Fitting a nanobody to a Veillonella PTS EIIA protein

The surface this nanobody covers combines hydrophobic side chains with a threonine, a histidine and the positive charges of arginine and lysine. It belongs to a PTS EIIA type-2 domain-containing protein from Veillonella.

The target, possibly one domain of the full protein: MKITDLLKPQSILLNASPTNKADAIYTLGDLMDKGGNLSDKAEYLEAVFAREESGSTGLGDGIATPHAKSAGVKEAGLAAMVVPNGVDFEALDGQPSRLFFMIAAPEGAAIM

The starting nanobody: EVQLVESGGGLVQAGGSLRLSCVASGISSNDLIYAWYRQPPGNERDWVATILIGLPAYADSVKGRFTVSRDNAKNTLYLQMNSLEPEDTATYYCWDSFDIIWGQGTLVTVSS

All structures and effects here come from computation, with nothing measured in the lab. Numbering runs sequentially along each chain, without an antibody scheme. Each design mutates the running best in its binding loops, CDR1, CDR2 or CDR3, and mutations carry forward only if it ranks higher.

Q: What does T50M do in CDR2?

A: The design ranks lower. The binder's Thr50 rests against target Leu59, whereas the methionine version cannot be placed reliably. The longer side chain may not fit, but there are no dependable contacts to check.

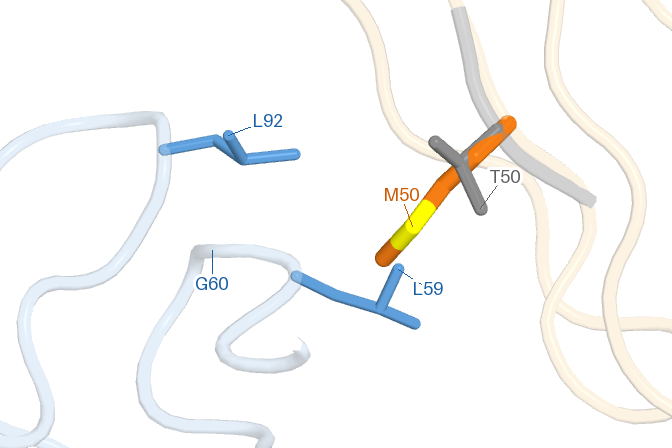
T50M overlaid on the earlier pose, with the old side chain gray, the new one orange and target Leu59, Gly60 and Leu92 blue. Each close-up shows one of several predicted models, with close polar atoms joined by dashes; the text counts only contacts that most of the models share.

Q: What about I33E in CDR1 with L52V in CDR2?

A: The modelled interface improves, and both mutations enter the running best. Binder Ile33 lay against target His67 and Ile103, while glutamate hydrogen bonds to target Thr65. Valine keeps leucine's contact with that threonine, and binder Ser97 gains a backbone hydrogen bond to target His67. A polar partner for the threonine's hydroxyl plausibly helps, though neither mutation is tested alone.

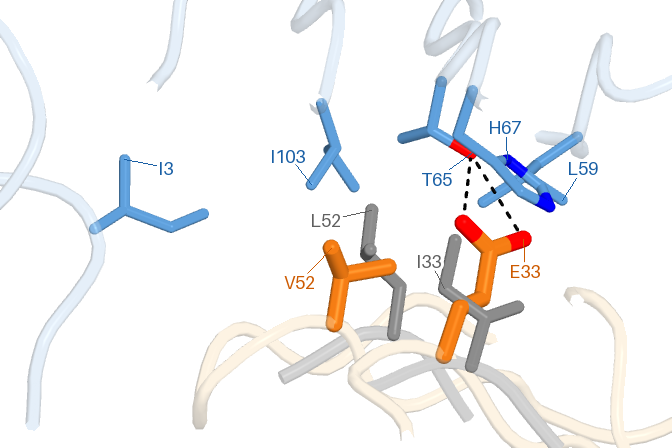
I33E and L52V with target Ile3, Leu59, Thr65, His67 and Ile103.

Q: How do S97P and I100Q fare together in CDR3?

A: The predicted effect is strongly negative. Binder Ser97 hydrogen bonded to target Arg51 and His67, and binder Ile100 leaned on target Arg51 and Ser54. The double mutant has no trustworthy pose, so this design cannot separate the two effects.

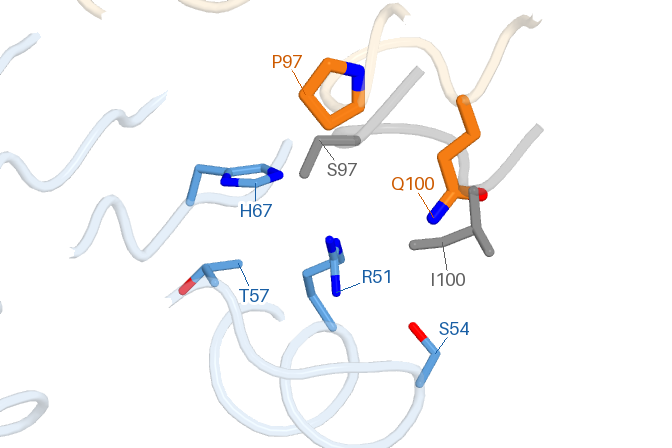
S97P and I100Q with target Arg51, Ser54, Thr57 and His67.

Q: What happens with L32R in CDR1 and F98E in CDR3?

A: This design ranks far lower. Binder Leu32 touched target Ile111, and binder Phe98 sat among target His67, Ala68, Lys69 and Ile103. With both charged, no convincing placement emerges. Lost hydrophobic packing at either site could be responsible.

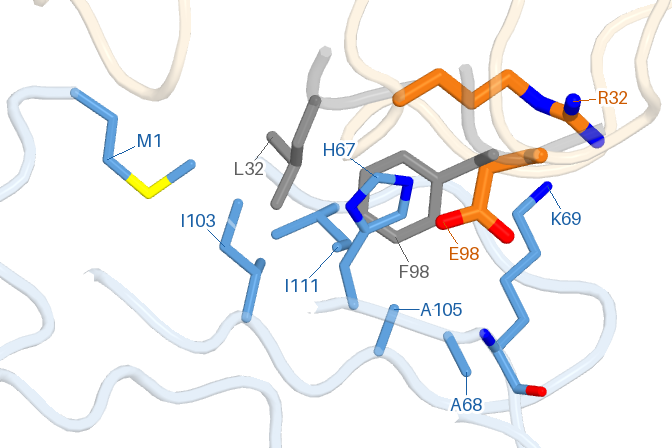
L32R and F98E overlaid on the earlier pose, near target His67, Ala68, Lys69, Ile103 and Ile111.

Q: What does A57L do in CDR2?

A: The modelled interface improves greatly, and A57L joins the running best. Alanine only grazed target Leu59, but leucine reaches target Phe101, probably covering hydrophobic surface that a methyl group cannot. Other binder residues gain contacts with target Leu6, Ile103 and Ala105. Some contacts disappear too, including the salt bridge from binder Asp31 to target Lys69.

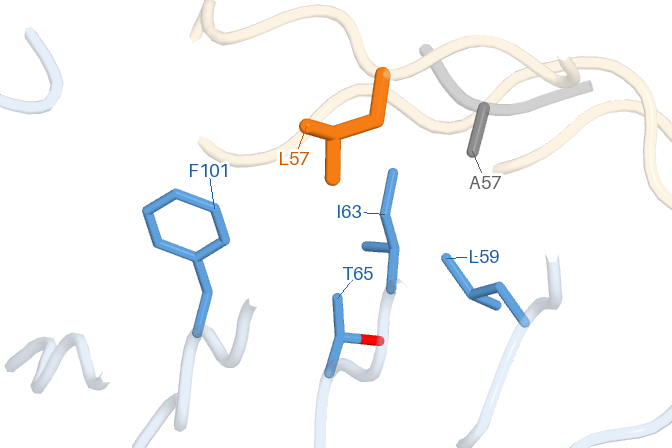
A57L with target Leu59, Ile63, Thr65 and Phe101.

Q: And E33L in CDR1 with L55S in CDR2?

A: The design ranks much lower. In the running best, binder Glu33 hydrogen bonds to both Thr65 and His67 of the target, and leucine offers only packing. Serine at binder position 55 keeps target Ile3 but loses Phe101. Either loss could matter.

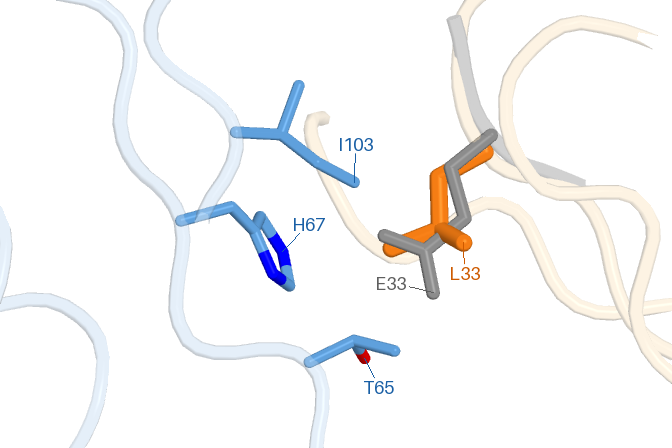
E33L with target Thr65, His67 and Ile103.

Q: How does E33Y fare alone?

A: Its predicted effect is negative. Tyrosine still hydrogen bonds to target Thr65 but merely lies against His67. Binder Thr50 also loses target Leu59, and binder Ser97 loses its backbone bond to target His67, suggesting that the ring disturbs its neighbours.

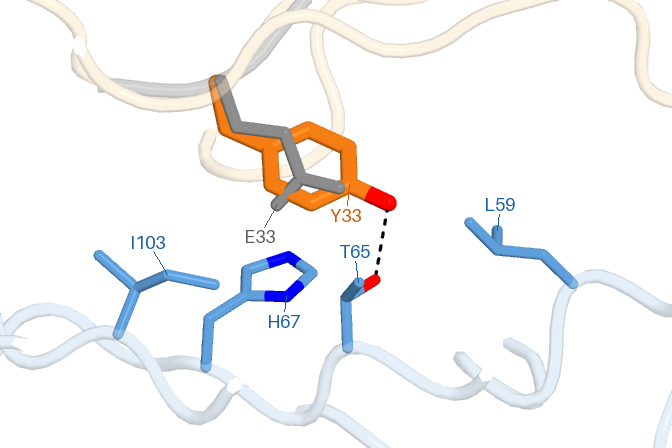
E33Y with target Leu59, Thr65, His67 and Ile103.

Q: What comes of T50V in CDR2 with I100A in CDR3?

A: The modelled interface deteriorates sharply. Valine preserves the contact with target Leu59, but alanine gives up isoleucine's hold on target Arg51. Hydrogen bonds from binder Ser97 to that arginine and from binder Glu33 to target His67 also vanish. This points toward I100A without isolating it.

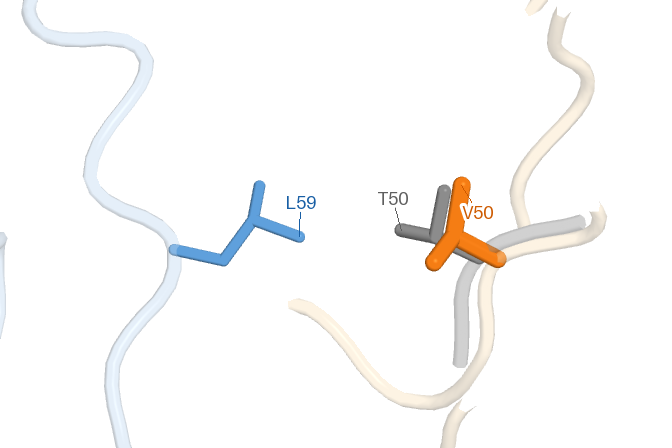
T50V with target Leu59.

Q: What does D99F do in CDR3?

A: It ranks far lower. Binder Asp99 formed a salt bridge with target Lys69, while phenylalanine finds no lasting partner. Packing against target Ala105 is lost as well. The negative charge appears to be what this position contributes.

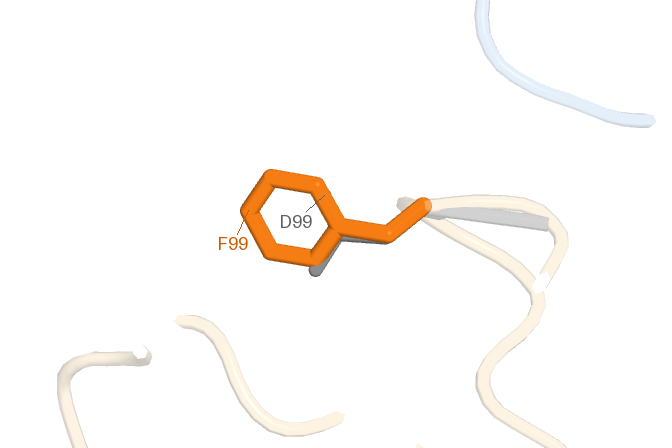
D99F with the old binder overlaid on the new pose and no target residue near enough to draw.

Q: What about V52S in CDR2 with I100F in CDR3?

A: The predicted effect is negative. Serine retains valine's current contact with target Ile103, and phenylalanine extends from target Arg51 to Ser54 and Gly55. Binder Glu33 loses its bond to target His67, while binder Asp31 regains its salt bridge. These mixed changes do not clearly explain the drop.

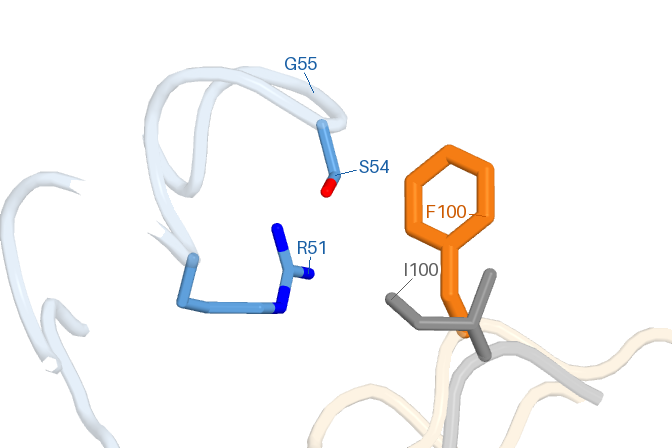
I100F with target Arg51, Ser54 and Gly55.

Q: How does E33D fare in CDR1?

A: The modelled interface deteriorates badly. Aspartate keeps a hydrogen bond to target His67 and forms a salt bridge with Arg51, but loses Thr65. The pose shifts, and binder Leu32 leaves target Ile103 and Ala105. With the charge unchanged, glutamate's extra carbon of reach seems to matter.

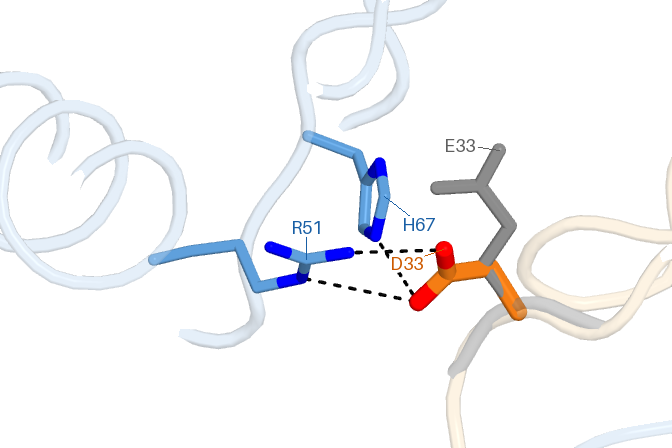
E33D with target Arg51 and His67, the old binder overlaid on the new pose.

Q: What does I53W do in CDR2?

A: The design ranks lower. Isoleucine touched target Met1, Leu6 and Leu78. Tryptophan trades Met1 for target Ala76, Gly77 and Ile111, while binder Phe98 loses target Ala105. Accommodating the large ring may compromise the fit elsewhere.

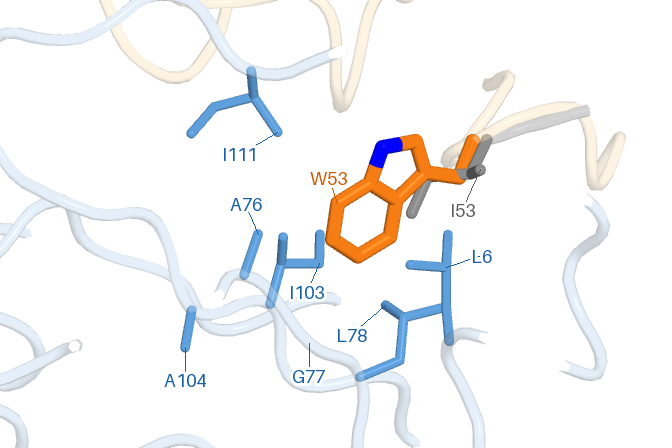
I53W with target Leu6, Ala76, Gly77, Leu78 and Ile111.

Q: What happens with S97P alone in CDR3?

A: The ranking is essentially unchanged, so serine stays. Proline lacks serine's hydroxyl but keeps the backbone hydrogen bonds to target Arg51 and His67 and rests against the histidine. Binder Glu33 loses its bond to that histidine with no evident net cost. This casts suspicion on I100Q in the earlier pair, although that design lacked A57L.

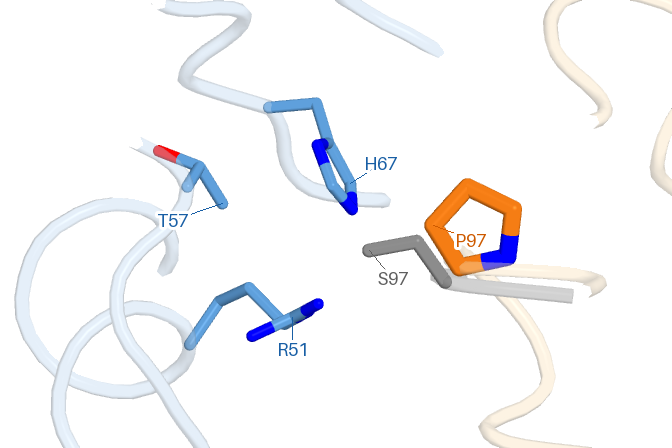
S97P with target Arg51, Thr57 and His67.

Q: What about V52Y in CDR2?

A: The predicted effect is large and negative. Tyrosine keeps target Ile103, adds Thr65, Leu78 and Phe101, and hydrogen bonds to the backbone of Phe101. However, binder Leu32, Glu33 and Leu55 lose their packing against target Ala105, Ile103 and Phe101, respectively. The ring seems to gain its contacts at their expense.

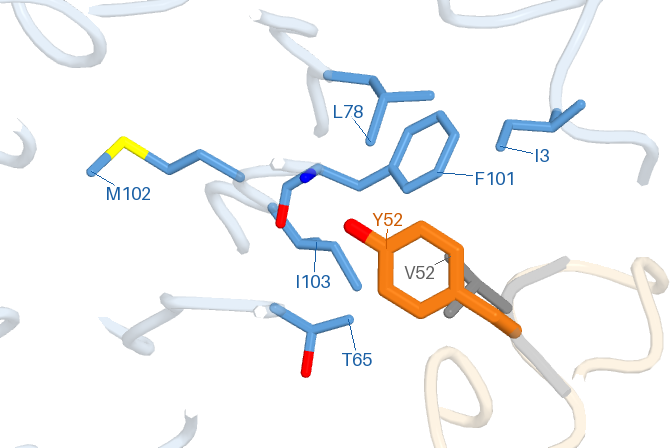
V52Y with target Thr65, Leu78, Phe101 and Ile103.

Q: What does G54D do in CDR2?

A: The design ranks higher and becomes the running best. Glycine had no consistent contact, whereas aspartate lies against target Lys2 and hydrogen bonds to the backbone of target Ile3. A carboxylate is a good partner for an exposed backbone amide, which may explain the gain. Binder Asp31 also recovers its salt bridge with target Lys69, though binder Glu33 slips off target Ile103.

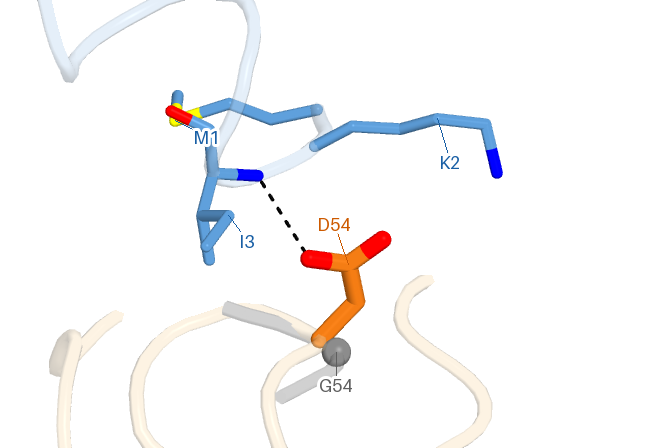
G54D with target Met1, Lys2 and Ile3.

Q: How does I53L fare next door?

A: The predicted effect is neutral, and isoleucine stays. Leucine keeps target Lys2, Ile3 and Leu6 while dropping Met1 and Leu78, so those last contacts appear dispensable for a side chain of this size.

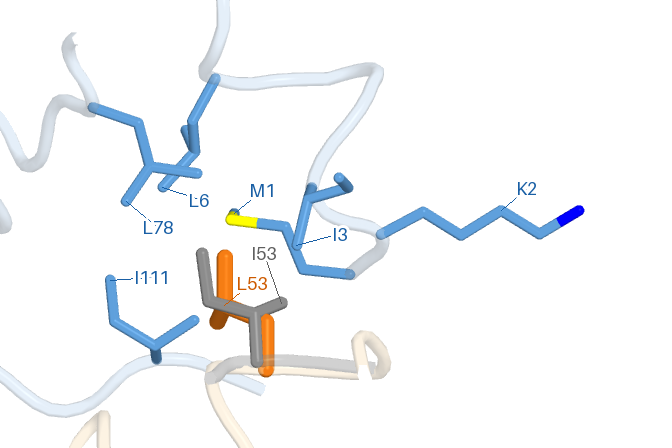
I53L with target Met1, Lys2, Ile3, Leu6 and Leu78.

Q: What does F98N do in CDR3?

A: The modelled interface deteriorates severely. Asparagine still touches target His67 and Lys69 but loses Ala68, Ile103 and Ala105. A small polar amide probably cannot replace the ring over this hydrophobic surface.

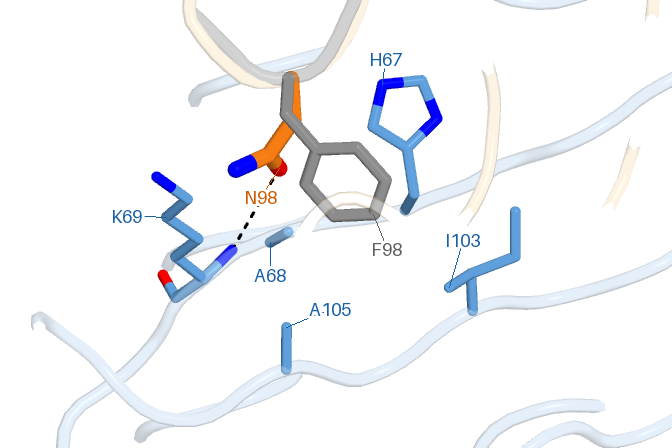
F98N with target His67, Ala68, Lys69, Ile103 and Ala105.

The best design overall carries I33E, L52V, G54D and A57L. It ranks far higher than the start, and its interface is predicted with confidence.

Its sequence: EVQLVESGGGLVQAGGSLRLSCVASGISSNDLEYAWYRQPPGNERDWVATIVIDLPLYADSVKGRFTVSRDNAKNTLYLQMNSLEPEDTATYYCWDSFDIIWGQGTLVTVSS

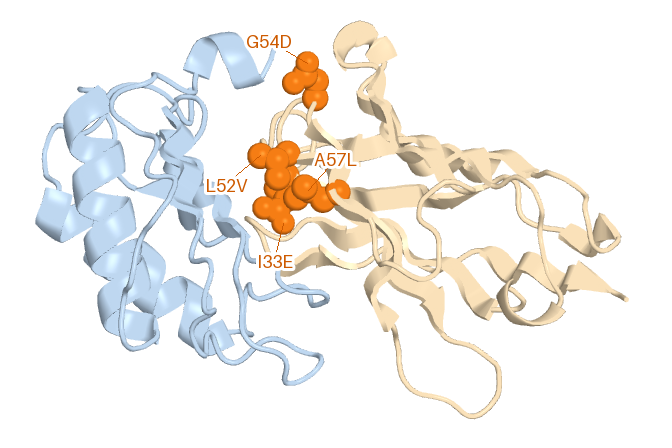
The final complex, with the target pale blue, the binder pale orange and side chains that differ from the start as orange spheres.

Against this target, the predictions favor moderately sized hydrophobic side chains in CDR2: leucine at binder position 57 on target Phe101, and isoleucine or leucine at 53 near target Leu6. The best design also places binder Val52 on target Ile103 and binder Leu55 on target Ile3 and Phe101. In CDR3, the predictions favor phenylalanine at 98 spanning target His67, Ile103 and Ala105. Isoleucine at 100 seems to suit target Arg51, though that evidence comes only from paired mutations.

They also favor well-placed acidic residues on the binder: Glu33 reaching target Thr65 and His67, Asp54 meeting the backbone of target Ile3, and Asp99 pairing with target Lys69. Binder position 97 accepts serine or proline, both of which keep the backbone hydrogen bonds. The changes to avoid in the binder are shortening Glu33, removing the charge of Asp99 or the ring of Phe98, and introducing methionine at 50 or large aromatics at 33, 52 or 53, even where those rings touch more of the target.